Single-mutation walkthrough: a 65-residue minibinder against a SnoaL-like domain protein

The target is a SnoaL-like domain protein from Bacteroidota.

Target sequence: MNTTMTSKDAVAGFFSAFGSGDFEGVLNAFDDNVKIVAVREGALQEGSLYGTYEGREGLQAFLSGMGSEFNTQAFDVANVMGEGNVAFANGSFTHEIKKTGKLFSSDWALMCVVENGKIKEYHFFEDSQSYTEANQ
Starting binder sequence: VNMTKKQKKQVKKLKKYIKKIVKEGGNPFLLAYLYLLVSDSDDDKVLNKVEKALKEERKEVLARQ

The predicted pose of the binder on its target:
Amino acid sequence: MNTTMTSKDAVAGFFSAFGSGDFEGVLNAFDDNVKIVAVREGALQEGSLYGTYEGREGLQAFLSGMGSEFNTQAFDVANVMGEGNVAFANGSFTHEIKKTGKLFSSDWALMCVVENGKIKEYHFFEDSQSYTEANQ
Amino acid sequence: VNMTKKQKKQVKKLKKYIKKIVKEGGNPFLLAYLYLLVSDSDDDKVLNKVEKALKEERKEVLARQ
């Protein structure tokens, strides 16, 4: 019987830590070599948060980018599910885009791969058209 | 990262202040970023910049209420 944290528990724990301001728990939820994909895989383009972020430096850039561009008004987690090393979650959010003052609301989905109780892959999906329109 | 005892004490205080601002409704992405910065830094200039950023965020949060 494996005593390692399940993939569901790892992802649910991450959201719980983030929502309660337990940022030590947030940082410890990720593997040091995590791959984070914000919507589209690839190199980060100027003016967009979309792309691939890798490792501790990538996590730093991801959080910094989100904090600099958004004032979050709501972030709701509806479901967290997992099987084996893979977990999924979904929900909705509303951010104010600081640059334009427009609201960006979206449903979202998250896919994670969890190994040794830590998130090794993190792929976040949202309405990219709404993101683009809110930034115009 | 090779922190002095004084820096470790300052980091502990900054992390506690971050948690306070979260409870007051601060921007969680900004606060998580600042938490990561103080966790990974042994540079007094970075720690002081984080302290200033936290004071500014708290001021903005309280003004929204």

Everything below is computed, structures and outcomes alike: these are a model's judgements of how well each interface should bind, and nothing was measured in a lab.

1. The first design carried the mutation L31I, and it is a poorer predicted binder than the starting sequence, so the starting sequence stayed the template. Binder residue 31 is in helix 2, where the original leucine rests against F23 of the target. Isoleucine touches the same F23, so the contacts don't explain the drop. The two side chains are equally greasy and differ only in where they branch, so shape may be what matters here.

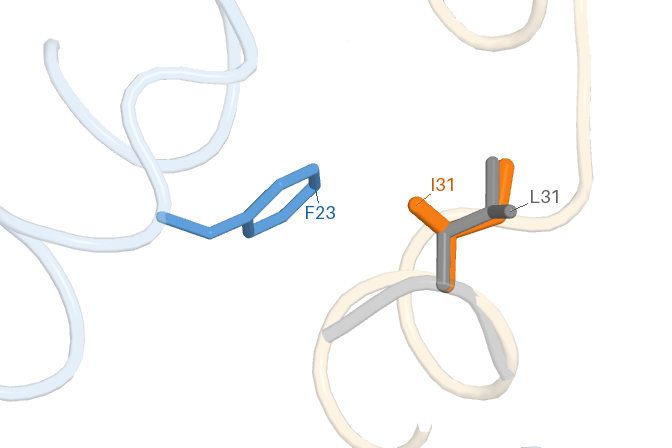
Close-up of L31I beside target residue F23, with the old side chain in gray, the new one in orange and the target in blue. Each close-up shows one of several predicted models, with close polar atoms joined by dashes; the text counts only contacts that most of the models share.

2. L31V was made on the same template and is also predicted to bind more weakly, so nothing was carried forward. Valine still reaches target F23 from helix 2, just as leucine did. It is a smaller side chain, and it probably covers the phenylalanine less fully, although the list of contacts is unchanged and can't confirm that.

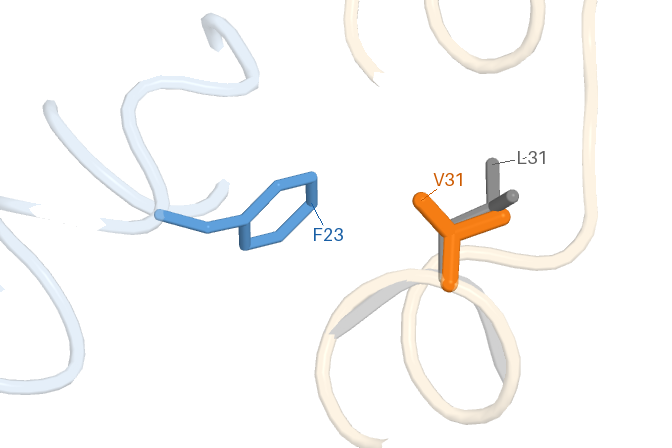
Close-up of L31V, with target residue F23 drawn.

3. L36H is expected to hurt binding, and the template was kept. L36 is further along helix 2, where it sits against L27, L59 and Q60 of the target. Histidine kept L27 and Q60 and added a hydrogen bond to Q60, but it lost L59. A likely reading is that one new polar contact doesn't make up for putting a more polar side chain in a largely greasy spot.

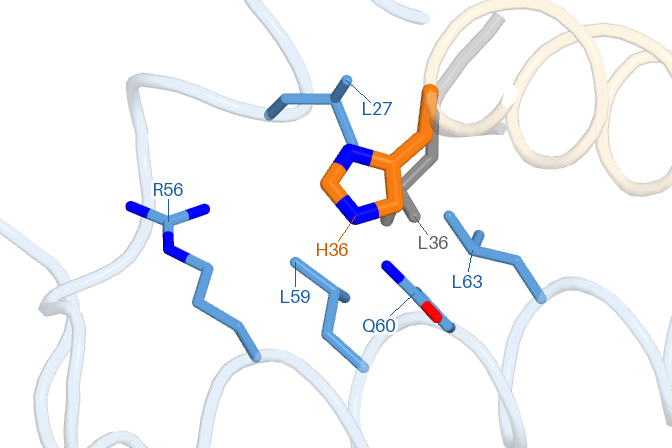
Close-up of L36H, with target residues L27, R56, L59, Q60 and L63 drawn.

4. L36R, at the same helix 2 position, is predicted to be badly damaging, and it was dropped. The model could not place the arginine reliably, so there are no new contacts to compare with leucine's packing on target L27, L59 and Q60. The target's own R56 is in this neighborhood, so a second positive charge may well be unwelcome, on top of the loss of a nonpolar side chain.

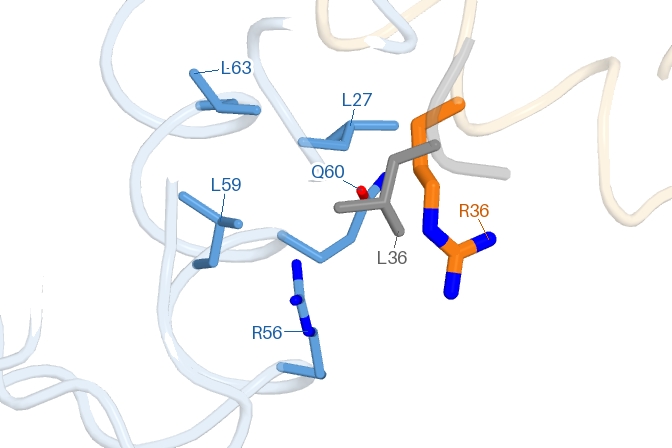
Close-up of L36R, with target residues L27, R56, L59, Q60 and L63 drawn.

5. F29Q is a poorer predicted binder, and the template did not change. F29 lies near the start of helix 2 and packs against F18 and M66 of the target. Glutamine still touched both and gained a hydrogen bond to target T72, while the binder's N27 picked up one to target N71. Even with those additions the design lost ground, which suggests that the aromatic ring was worth more against F18 and M66 than the extra polar contacts.

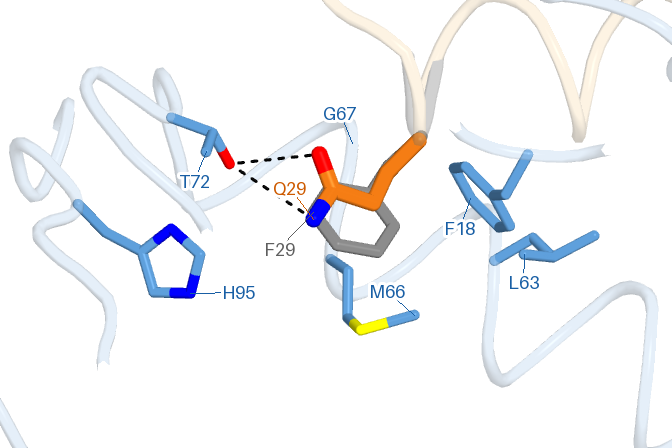
Close-up of F29Q, with target residues F18, L63, M66, G67, T72 and H95 drawn.

6. F29Y is predicted to bind much more tightly than the template, and it became the new template. Tyrosine keeps the aromatic ring of the original phenylalanine and its contacts with target F18 and M66, and it also reaches H95 on one of the target's strands. The likely benefit is the added contact with H95, made without giving up the ring.

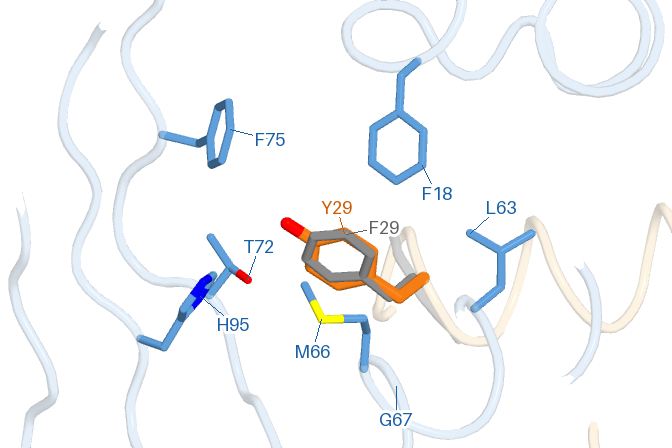
Close-up of F29Y, with target residues F18, L63, M66, G67, T72, F75 and H95 drawn.

7. L31I was tried again, now on the template carrying Y29, and is predicted to be strongly damaging; the template stayed as it was. As before, leucine and isoleucine both touch only F23 of the target, so the contacts again give no reason for the loss. What can be said is that the model preferred leucine at this helix 2 position in both backgrounds, and by a wider margin in this one.

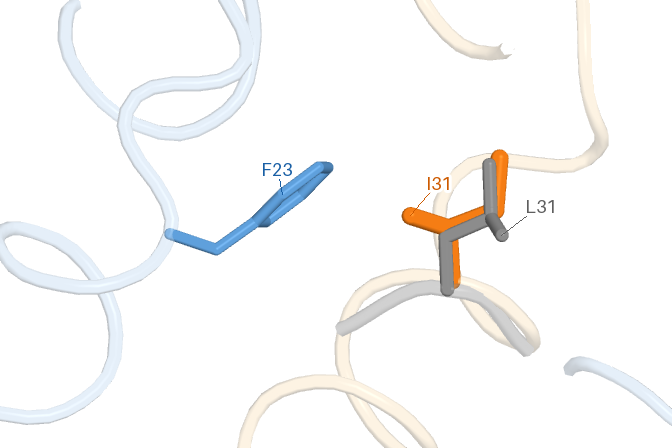
Close-up of L31I in the Y29 background, with target residue F23 drawn.

8. L36M came out level with the template, so it is predicted to be tolerated but was not carried forward. Methionine kept all of leucine's partners on the target (L27, L59 and Q60) and added a contact with R56. It is a flexible, nonpolar side chain of similar size, which probably explains why it fits where histidine and arginine did poorly.

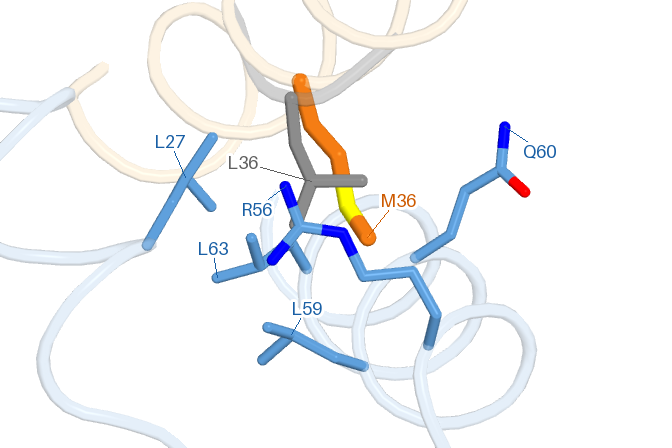
Close-up of L36M, with target residues L27, R56, L59, Q60 and L63 drawn.

9. Y35D is a far poorer predicted binder, and the template was kept. In the template, Y35 of helix 2 packs against F23 and E24 of the target and forms a hydrogen bond with E24. Aspartate held on to F23 alone. Elsewhere, the binder's L36 lost its contact with target L59, while V22 gained one with G21. Placing a negative charge near the target's negatively charged E24 is a plausible cause, along with the loss of the large ring.

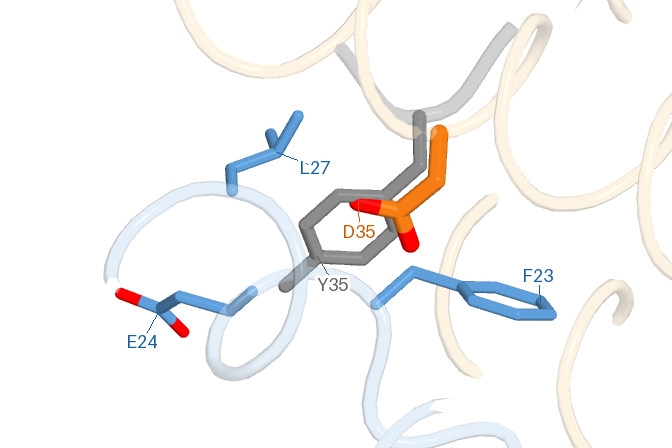
Close-up of Y35D, with target residues F23, E24 and L27 drawn.

10. L37H is predicted to bind more weakly than the template, and it was set aside. This helix 2 residue is at the margin of the interface, with only a slight contact to target Q60 both before and after the change. The contacts therefore don't account for the result, and the cause may lie outside the interface.

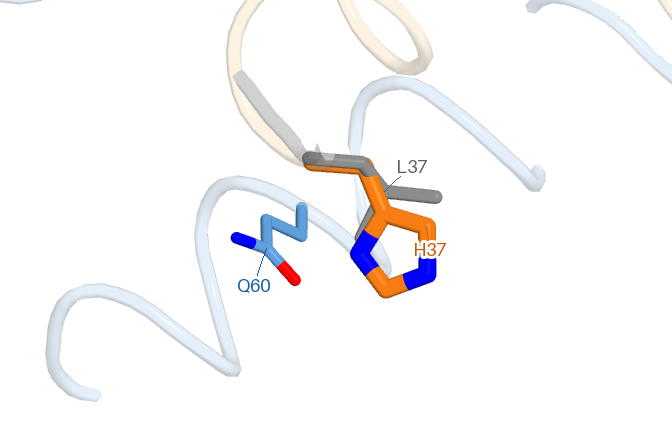
Close-up of L37H, with target residue Q60 drawn.

11. Y35F made no real difference to predicted binding, and the template, with its tyrosine, was retained. Phenylalanine still packs on F23 and E24 of the target but lacks the hydroxyl, so the hydrogen bond to E24 disappears. Since the outcome held steady, that bond seems to contribute little in the model. Set beside Y35D, this suggests that the aromatic ring is the part that counts.

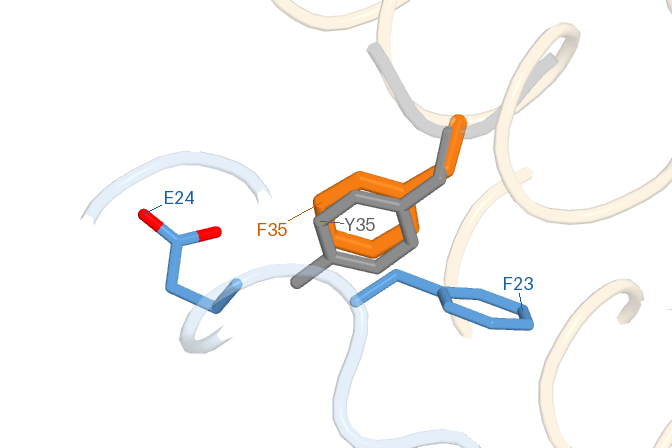
Close-up of Y35F, with target residues F23 and E24 drawn.

12. A32M is expected to hurt, and the template stayed in place. A32 is a small residue in helix 2 that touches F23 and L63 of the target. Methionine kept both and added F18, V26 and L27, so on contacts alone it looks like a gain. The model disagreed. One possible reason is that the bulkier side chain is hard to accommodate in a spot that suits alanine, but the contacts themselves don't show this.

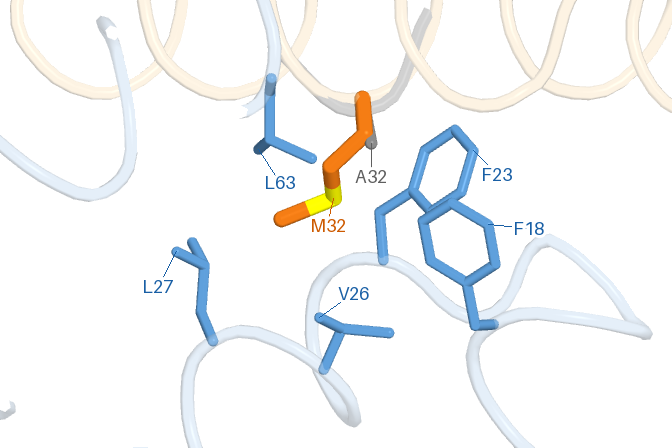
Close-up of A32M, with target residues F18, F23, V26, L27 and L63 drawn.

13. L30F scarcely moved the prediction in either direction, and it was not adopted. Residue 30 is in helix 2 but only grazes the target, at G67, and phenylalanine did the same. With so little contact at stake, swapping one nonpolar side chain for a larger one would not be expected to matter much.

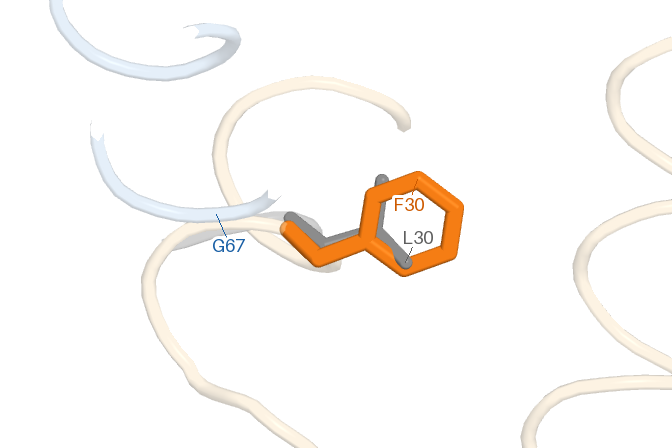
Close-up of L30F, with target residue G67 drawn.

14. N27Y is predicted to be severely damaging, and the template was kept. N27 sits in the loop just before helix 2, where its side chain hydrogen-bonds to the backbone of target residues G67 and F70. The model found no dependable placement for the tyrosine, and those bonds were gone. Losing them is the likeliest reason for the fall, perhaps along with the greater bulk of tyrosine.

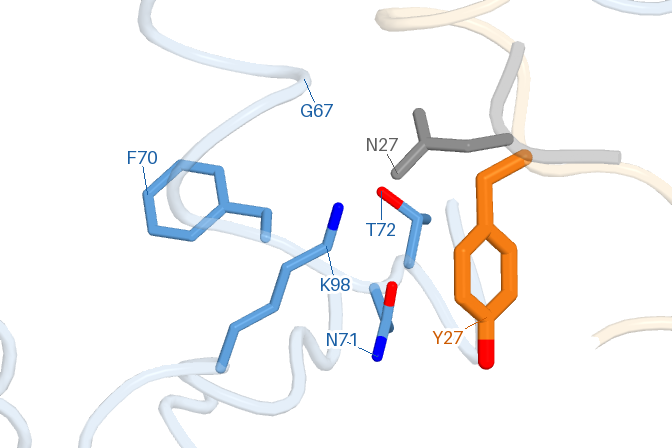
Close-up of N27Y, with target residues G67, F70, N71, T72 and K98 drawn.

15. N27V, at the same loop position, is also a much poorer predicted binder, and it was not carried forward. Valine packs against target N71 but can't make the side-chain hydrogen bonds that asparagine gave to the backbone of G67 and F70. The binder's Y35 also lost its bond to target E24, though Y35F had shown that this one matters little. The missing asparagine bonds are the more probable cause.

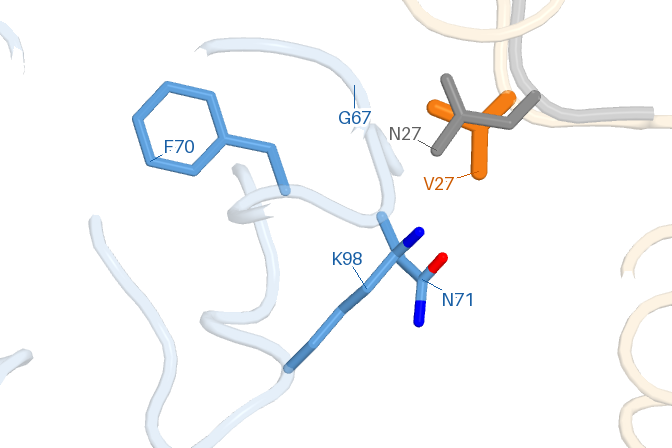
Close-up of N27V, with target residues G67, F70, N71 and K98 drawn.

16. Y29I is predicted to bind far more weakly, so Y29 remained in the template. Isoleucine kept F18 and M66 of the target and added G67, but lost H95. Nearby, the binder's N27 lost its hydrogen bond to the backbone of G67, and A32 exchanged its contact with L63 for one with F18. Together with the earlier results at this position, this points to the need for an aromatic ring, which isoleucine lacks.

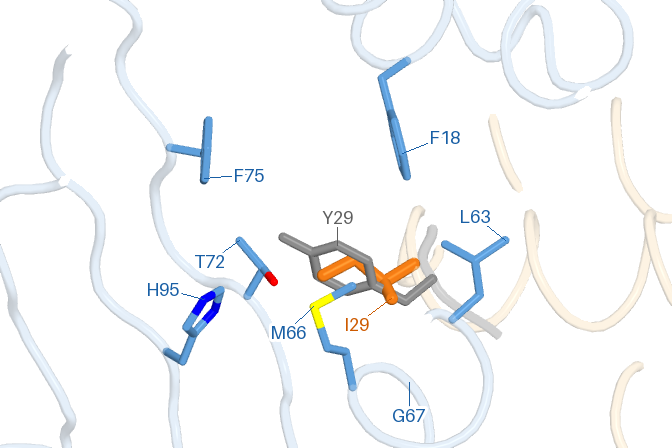
Close-up of Y29I, with target residues F18, L63, M66, G67, T72, F75 and H95 drawn.

17. P28M is a better predicted binder than the template, and it was carried forward as the new one. Residue 28 is at the beginning of helix 2, where proline packed on F18 of the target. Methionine keeps that contact and adds F23. Its longer, flexible, nonpolar side chain probably covers more of this aromatic patch than proline could.

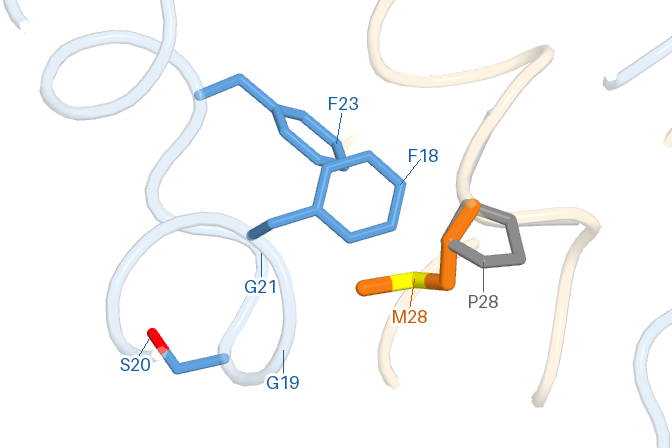
Close-up of P28M, with target residues F18, G19, S20, G21 and F23 drawn.

18. L30F was repeated on the template now carrying M28 and Y29, and is again predicted to be about neutral; the template did not change. Both leucine and phenylalanine only skim L63 and G67 of the target. The extra size of phenylalanine brought no new partner, in keeping with a position at the edge of the interface.

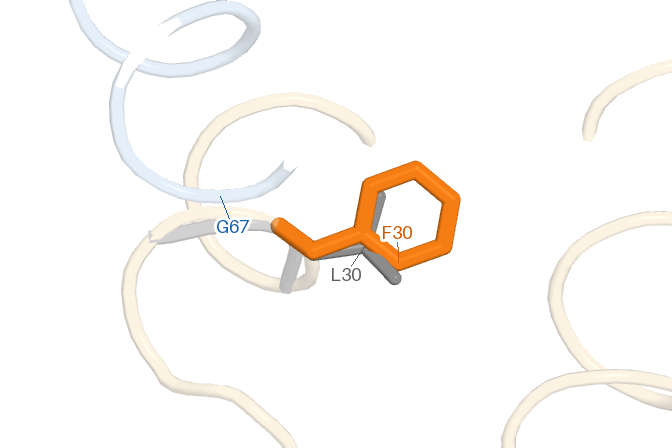
Close-up of L30F in the M28/Y29 background, with target residue G67 drawn.

19. Y35F was also repeated on this template, and once more the predicted binding was essentially unchanged, so tyrosine stayed. Phenylalanine held its packing on target F23 and E24 and gave up the hydrogen bond to E24. The same result in two backgrounds strengthens the inference that the ring matters here and the hydroxyl is optional.

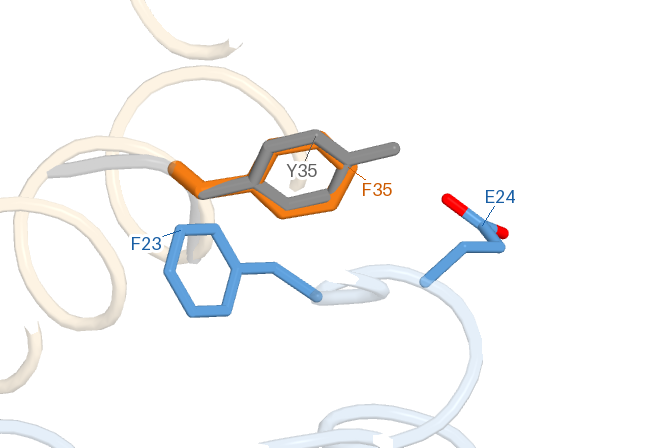
Close-up of Y35F in the M28/Y29 background, with target residues F23 and E24 drawn.

The best design overall is therefore the starting sequence with P28M/F29Y, and it is predicted to bind far more tightly than the start.

Best binder sequence: VNMTKKQKKQVKKLKKYIKKIVKEGGNMYLLAYLYLLVSDSDDDKVLNKVEKALKEERKEVLARQ

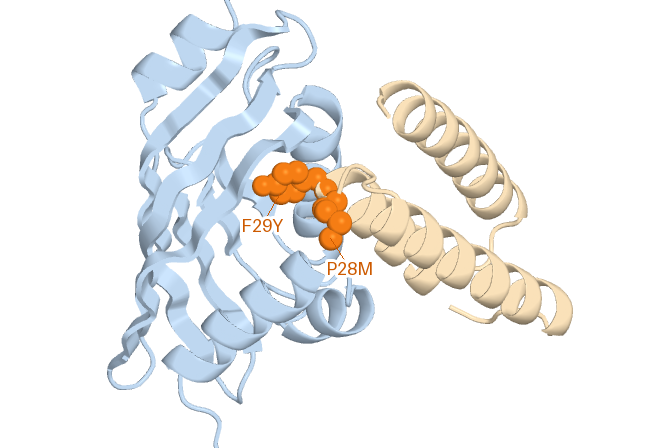
The whole complex, with the target in pale blue, the binder in pale orange, and the side chains that differ from the start shown as orange spheres.

What does this target want from a binder? The predictions favor a helix that lays nonpolar and aromatic side chains over the target's F18, F23, L27, L59, L63 and M66, with a polar anchor at the end of the helix where it begins.

Position 29 has the clearest preference. It wants an aromatic ring, and tyrosine, which also reaches H95, did better than phenylalanine. Glutamine and isoleucine both fell short. Next to it, position 28 gained from a flexible, nonpolar methionine that spans F18 and F23. Position 31 should stay leucine, since isoleucine and valine both lost ground, for reasons the contacts don't reveal. Position 35 needs a ring against F23 and E24. Tyrosine and phenylalanine are interchangeable there, while aspartate is to be avoided. Position 36 wants a nonpolar side chain, either leucine or methionine, and not histidine or arginine.

Position 27 should remain asparagine, whose side chain bonds to the backbone of G67 and F70; neither tyrosine nor valine could replace it. Position 32 seems best left small, though only methionine was tried. Position 30 tolerates phenylalanine but offers little to gain, and the one change at position 37 was unfavorable without a visible cause.

Some modelled contacts were never tested by mutation, including the salt bridges from K15 to E24 and from D40 to R56, and the packing of Y33 on Q60, L63 and S64. They are reasonable to keep, but their worth is unknown. A broader caution is that extra contacts alone were a poor guide: A32M and F29Q both gained some and were still predicted to be worse.